Engineer: A methionine on one of the target's helices has several binder side chains gathered around it. The target is a PucR family transcriptional regulator from an unclassified Streptomyces, possibly just one domain, and the binder is a 68-residue minibinder.

The target sequence: MRLEPERRVFAVAELRVPQLVAMAVRQERARCAEALLSGLHEREDWPVLRETLVAWAECGFQLVGTARRLAVHRNTLLYRLAKIEELSTRDVRDPRTAMALYLACLADAL

The starting binder: SKTYLEKFMELMEKLAEDVEEGKVKSIEEYPEELKEFLASIEDPEDRKFIEAIVAEELIRLLKEKAAQ

Analyst: That methionine is the target's M99. With L103, it meets the binder's first and third helices, and target arginines R26, R29, R90 and R96 border the site. None of these binders has been made or tested, so every structure and outcome is computed.

Engineer: The first round is E42Q+F49W+E56T. Binder E42 and E56 form salt bridges with target R96 and R29, while F49 sits among R29, C32, A33, L36, A100, L103 and A104. Does binding rise?

Analyst: No, predicted binding falls sharply, and no reliable complex emerges. Tryptophan may crowd the pocket, but two acids vanish too, so the cause is unresolved.

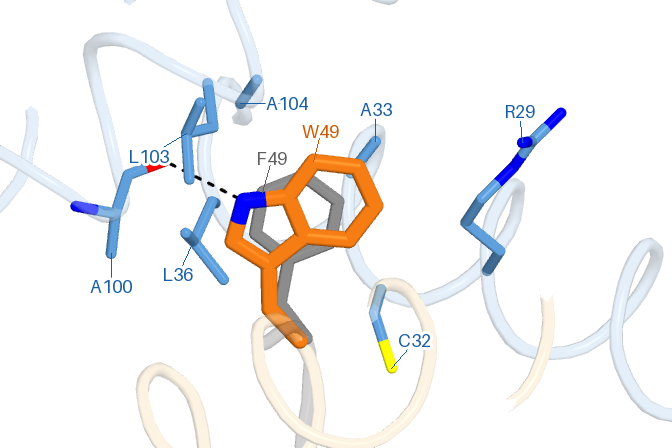
F49W near target C32, L36 and L103, overlaid on the baseline pose, with the old side chain gray, the new one orange and target residues blue. These views use one predicted model apiece and draw its polar contacts as dashes; the text follows the consensus of the predictions, so the two can differ.

Engineer: Binder I59, on the third helix, rests against target A22 and V25. Does I59D gain or lose affinity?

Analyst: It loses a great deal of predicted affinity and has no dependable placement. Aspartate probably pays to shed water against a nonpolar patch that offers no compensating charge.

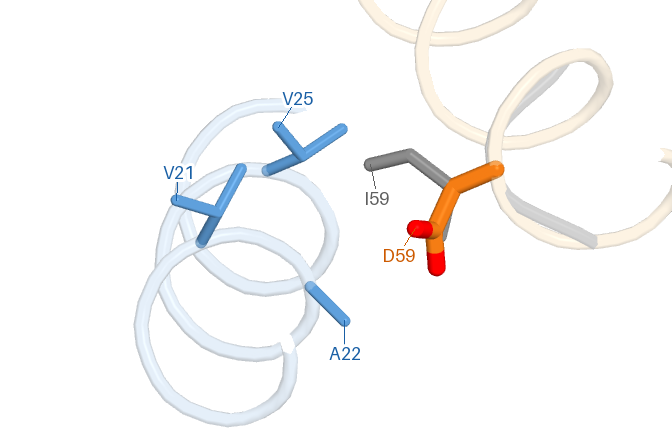
I59D overlaid on the baseline pose beside target V21, A22 and V25.

Engineer: Binder I53, on the same helix, touches target L103. Is I53Y tolerated?

Analyst: Yes, and predicted affinity improves, making this the baseline. Y53 still meets L103, while the binder's E42 loses its bridge to R96. The ring may cover the leucine better, though the contacts alone don't explain the gain.

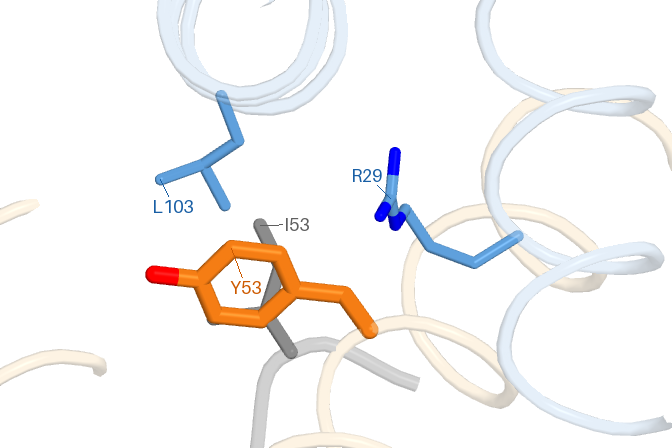
I53Y with target R29 and L103.

Engineer: Next is L5I+F49R. Binder L5, on the first helix, contacts target A57, M99 and Y102, and F49 occupies its pocket by L36. Gain, loss or neutral?

Analyst: A large predicted loss, with no trustworthy pose. Arginine brings charge into a mostly nonpolar pocket near target R29, which seems the likelier problem, but isoleucine's different branching could contribute.

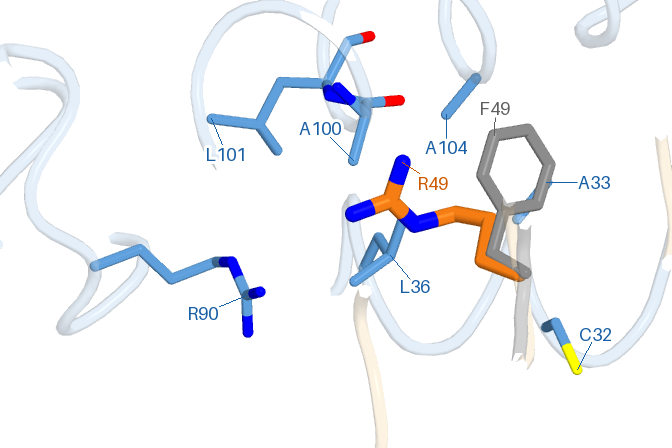
F49R overlaid on the baseline pose among target C32, L36 and A100.

Engineer: Does L5T+F8R make the binder stick better? Both old residues touch target M99, and F8 also reaches L103.

Analyst: No, predicted binding is much worse, and the binder's position becomes uncertain. Together the changes probably strip the hydrophobic cover from M99.

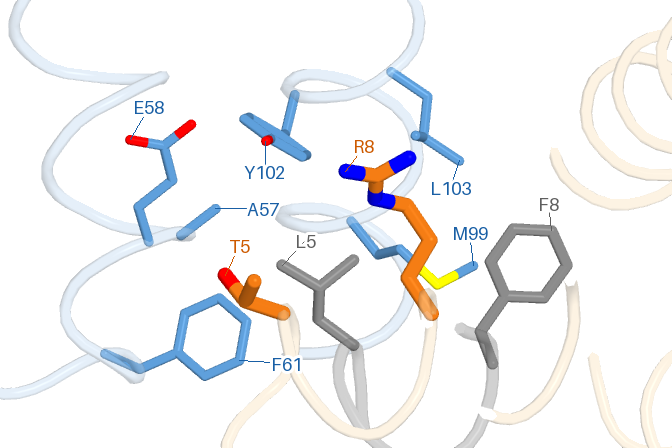
L5T+F8R overlaid on the baseline pose near target M99, Y102 and L103.

Engineer: Consider D46S+A52L on the third helix. Binder D46 bridges to target R90, hydrogen-bonds to T97 and touches A100, while A52 faces E28 and R29. Does this compromise binding?

Analyst: No, it's a predicted improvement, and both changes carry forward. S46 only grazes the target, but L52 extends to C32. Binder K48 now touches E28, and E56 gains a bridge to R26. The added packing may outweigh the lost polar bonds, though neither change is isolated.

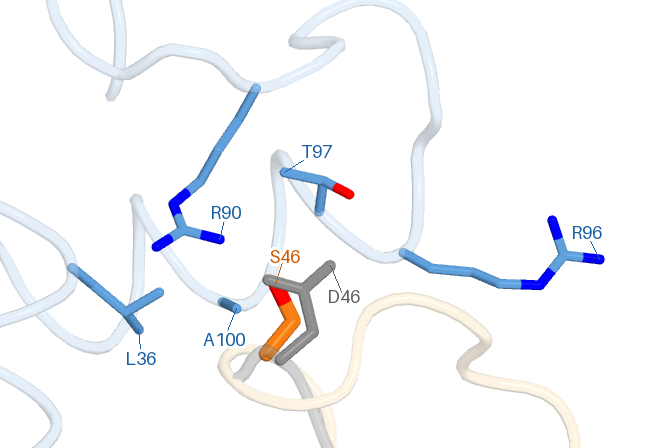
D46S near target R90, T97 and A100.

Engineer: Binder T3, in the loop before the first helix, now touches target G60. Does binding rise after T3S?

Analyst: Yes, it rises in the prediction, and S3 joins the baseline. Serine keeps the G60 contact, so the contacts leave the benefit of dropping a methyl group unexplained.

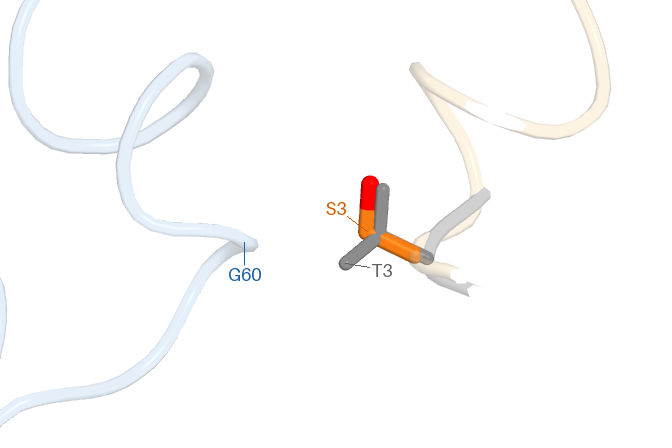
T3S beside target G60.

Engineer: Does L5E+D43G+K63R gain or lose affinity? Binder L5 lies against target A57, F61, M99 and Y102, loop residue D43 pairs with R90, and K63 brushes A22.

Analyst: Predicted affinity drops steeply. E5 only skims A57 and M99, G43 has no lasting contact, and R63 hydrogen-bonds to Q19. Binder S3 also leaves G60, and Y4 leaves M99. An acid at position 5 may loosen that whole end, with the lost R90 bridge possibly adding to the damage.

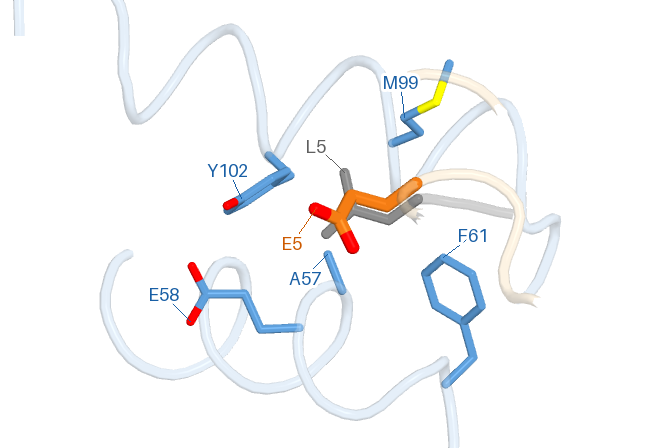
L5E near target A57, F61, M99 and Y102.

Engineer: Is F8E+E45D tolerated? Binder F8 covers target M99 and L103, and E45 forms a salt bridge with R90.

Analyst: No, much of the predicted affinity is lost. D45 keeps the bridge, whereas E8 retains M99 but loses L103, and nearby binder residues Y4 and L5 give up contacts. That suggests the trouble is an acid replacing the ring.

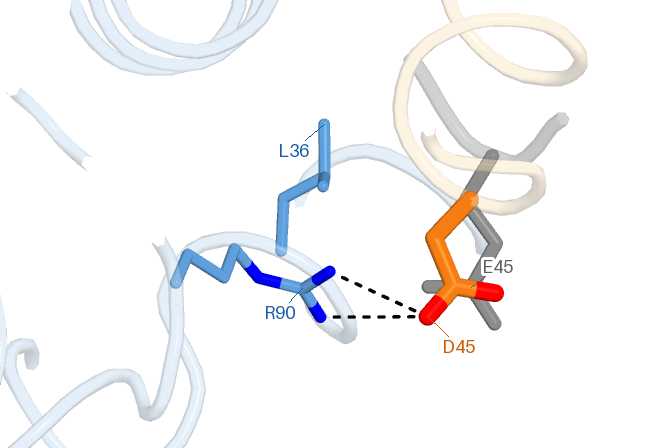
E45D with target L36 and R90.

Engineer: Binder E57, on the third helix, has no lasting target contact. How would you label E57R?

Analyst: Neutral by prediction, so the baseline stands. R57 doesn't engage the target either, which probably explains why reversing the charge matters little.

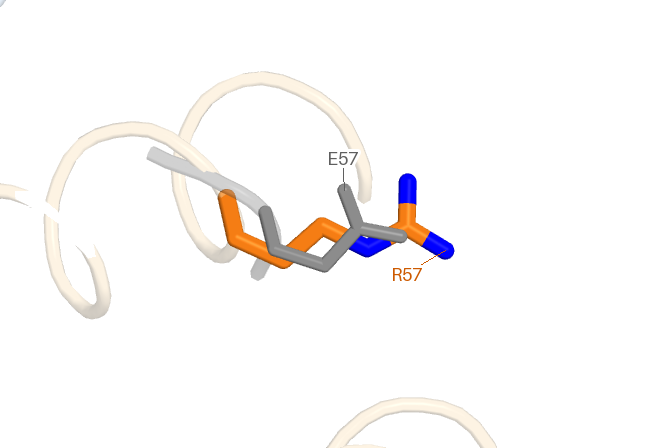
E57R, with no target residue close enough to be drawn.

Engineer: Does I27W+F49L+K63F improve binding? Binder I27, in a loop, grazes target V21, F49 fills its pocket, and K63 grazes A22.

Analyst: No, predicted binding stays roughly level, and the baseline is unchanged. W27 settles against V21, F63 meets P18, Q19 and A22, and L49 keeps the phenylalanine's partners. The pocket apparently accepts leucine, although the added rim contacts could mask a cost.

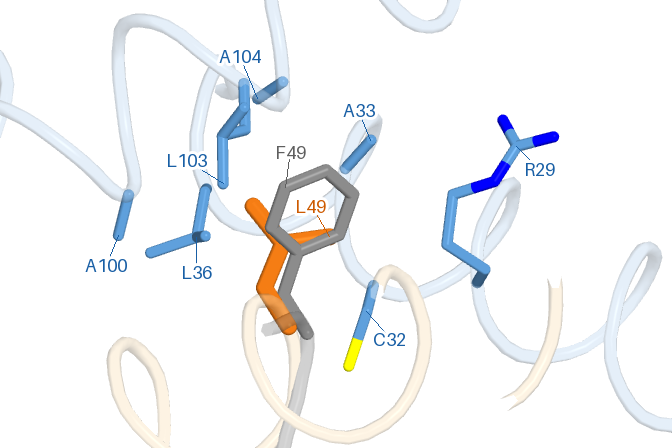
F49L among target C32, A33, L36 and L103.

Engineer: The next round is F8Y+S46E+I50V. Binder F8 touches target M99 and L103, S46 lightly brushes the area around R90 and T97, and I50 contacts M99 and A100. Is binding compromised?

Analyst: No, predicted binding improves, and all three enter the baseline. Y8 keeps its partners, V50 adds L103, and E46 restores the R90 bridge and T97 hydrogen bond that aspartate once made. Recovering those bonds while preserving hydrophobic packing is a plausible reason, but the credit can't be divided.

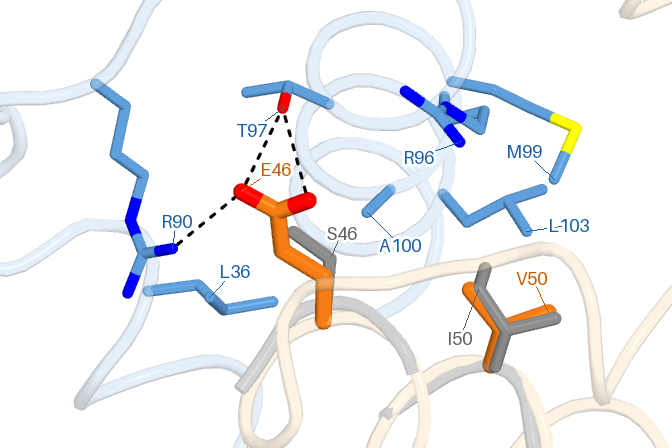
S46E+I50V near target R90, T97, M99, A100 and L103.

Engineer: Binder F49 now contacts target R29, C32, A33, L36, L103 and A104. Does binding rise with F49Y?

Analyst: No, it's predicted to stay flat, so F49 remains. Tyrosine keeps those partners and hydrogen-bonds to the backbone of L103, while binder Y53 and E56 lose packing against R29. The new bond may merely repay the cost of burying a hydroxyl.

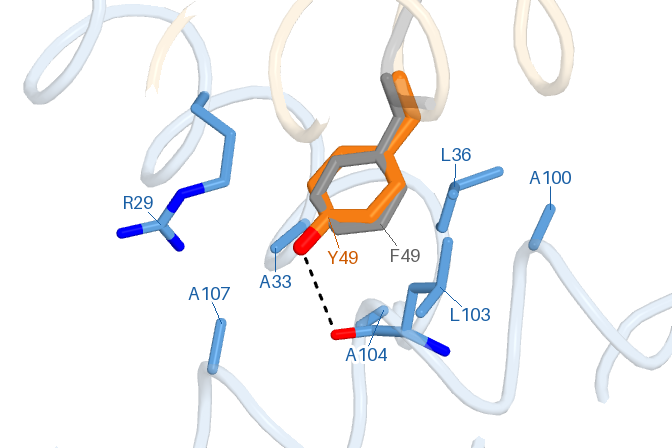
F49Y near target R29, L36, L103 and A107.

Engineer: Does S3Q+Y8D+E46R gain or lose affinity? Binder S3 touches target G60 and F61, Y8 covers M99 and L103, and E46 bonds with R90 and T97.

Analyst: The predicted loss is large, with no credible binding arrangement. D8 puts an acid on a hydrophobic patch, and R46 brings positive charge to a site flanked by target arginines. Either could be responsible, and Q3 can't be judged separately.

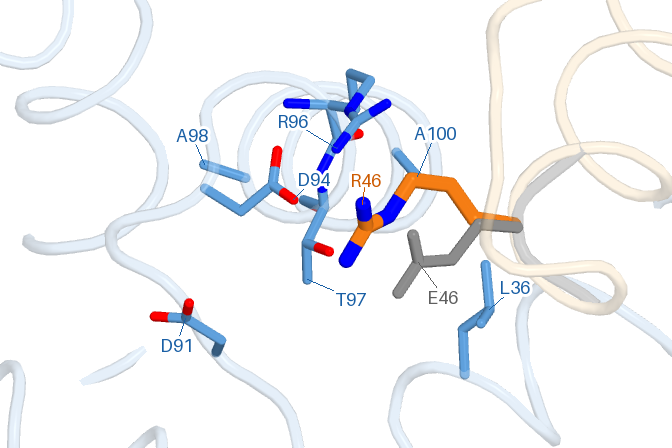
E46R overlaid on the baseline pose near target R96, T97 and A100.

Engineer: Is S40A+E42M+E56G tolerated? Binder S40 makes a backbone hydrogen bond with target R96, E42 bridges to R96, and E56 to R26 and R29.

Analyst: Yes, with predicted affinity about unchanged, so the baseline stays. A40 keeps the backbone bond, while M42 and G56 hardly reach the target. Those salt bridges seem dispensable, perhaps because water competes for them. This also points toward F49W in the first round, though the replacements and baseline differed.

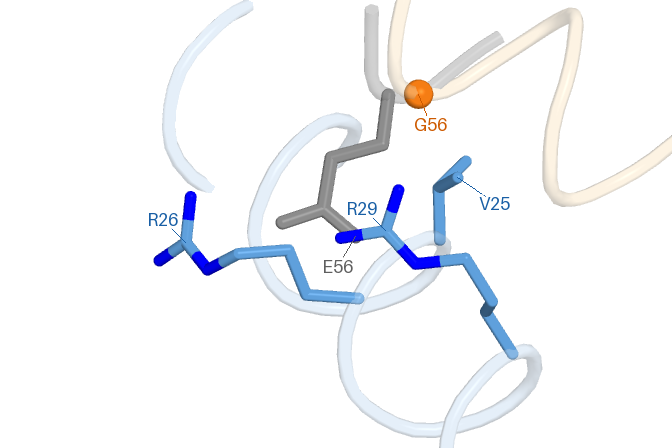
E56G beside target V25, R26 and R29.

Engineer: Binder F37, on the second helix, leans on target M99. Is F37Y a gain, a loss or neutral?

Analyst: It's predicted to be neutral and isn't adopted. Y37 still meets M99, suggesting that the ring supplies the contact and the hydroxyl adds little.

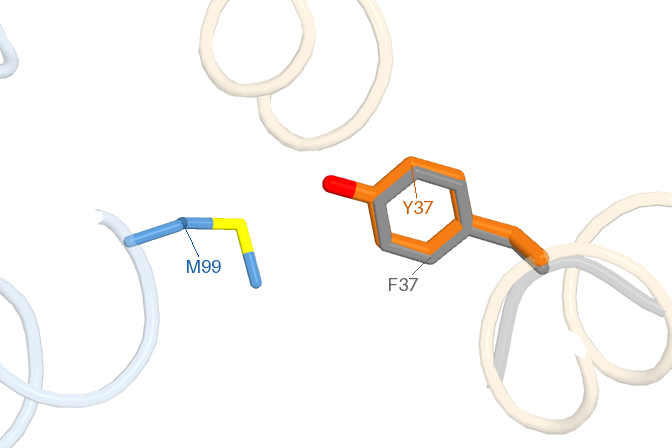
F37Y beside target M99.

Engineer: Binder Y4, on the first helix, lies against target P95, R96 and M99. Does Y4D bind better?

Analyst: No, predicted binding is worse. D4 keeps P95 and gains a salt bridge with R96, but loses M99. Binder S3 also leaves G60, and L5 leaves E58 and F61. The bridge apparently can't replace the ring's packing.

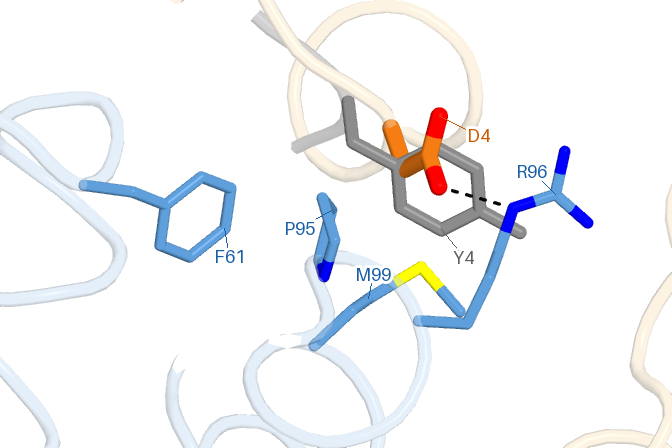
Y4D near target P95, R96 and M99.

Engineer: Does I41P+E46W compromise binding? Binder I41, in a loop, brushes target R96, and E46 bonds with R90 and T97 and touches A100.

Analyst: Yes, severely, according to the prediction. P41 has no stable contact, and W46 reaches L36 and L101 but forfeits the polar bonds. The binder shifts, pulling S3 off G60 and F61, and L5 off A57. Tryptophan may act as a wedge, or proline may distort the loop.

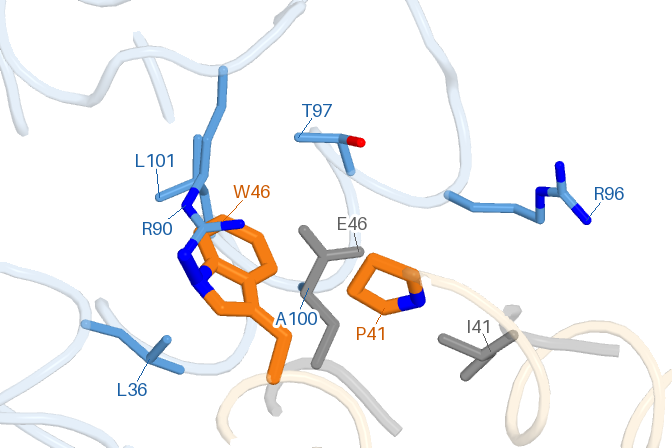
I41P+E46W near target L36, R90, T97 and L101.

Engineer: Binder L52 lies along target V25, E28, R29 and C32. Does binding rise after L52Y?

Analyst: No, predicted binding holds about level, and L52 stays. Y52 meets the same residues, while binder K48 loses its bridge to E28 and F49 picks up A107. There seems to be room for a ring, without a net benefit.

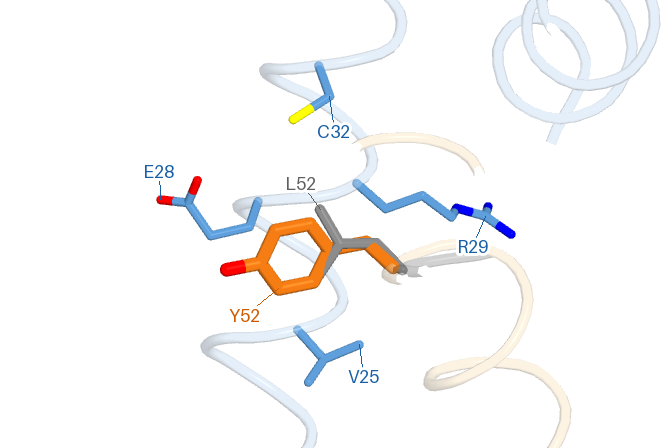
L52Y with target V25, E28, R29 and C32.

Engineer: Which design comes out best overall?

Analyst: The baseline from round twelve, carrying T3S+F8Y+D46E+I50V+A52L+I53Y relative to the start. Its predicted binding is far better, and its interface is modelled with confidence.

Its sequence: SKSYLEKYMELMEKLAEDVEEGKVKSIEEYPEELKEFLASIEDPEERKFVELYVAEELIRLLKEKAAQ

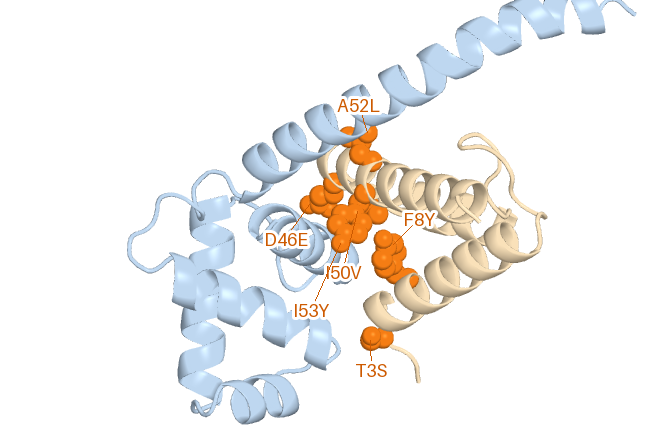
The whole final complex, with the target pale blue, the binder pale orange and side chains that differ from the start as orange spheres.

Engineer: What does this target want from a binder?

Analyst: The predictions favor hydrophobic cover over target M99 and L103: rings at binder positions 4, 8, 37 and 53, leucine at 5 and a small aliphatic residue at 50. In the pocket by target C32 and L36, position 49 suits phenylalanine or tyrosine, and probably leucine. Leucine or tyrosine fits at 52, and isoleucine at 59 covers target A22 and V25. At the edges, serine is preferred to threonine at 3, and glutamate at 46 pairs well with target R90 and T97, although serine was workable. The acids at binder 42 and 56 appear optional.

The clearest things to avoid are aspartate at binder 59 or 4, each of which lowers predicted binding by itself. Charge at 5, 8 or 49, tryptophan at 49, and arginine or tryptophan at 46 also look unfavorable, though each appears only alongside other changes. Despite the arginines ringing this site, the predictions favor keeping the hydrophobic packing over trading it for a salt bridge.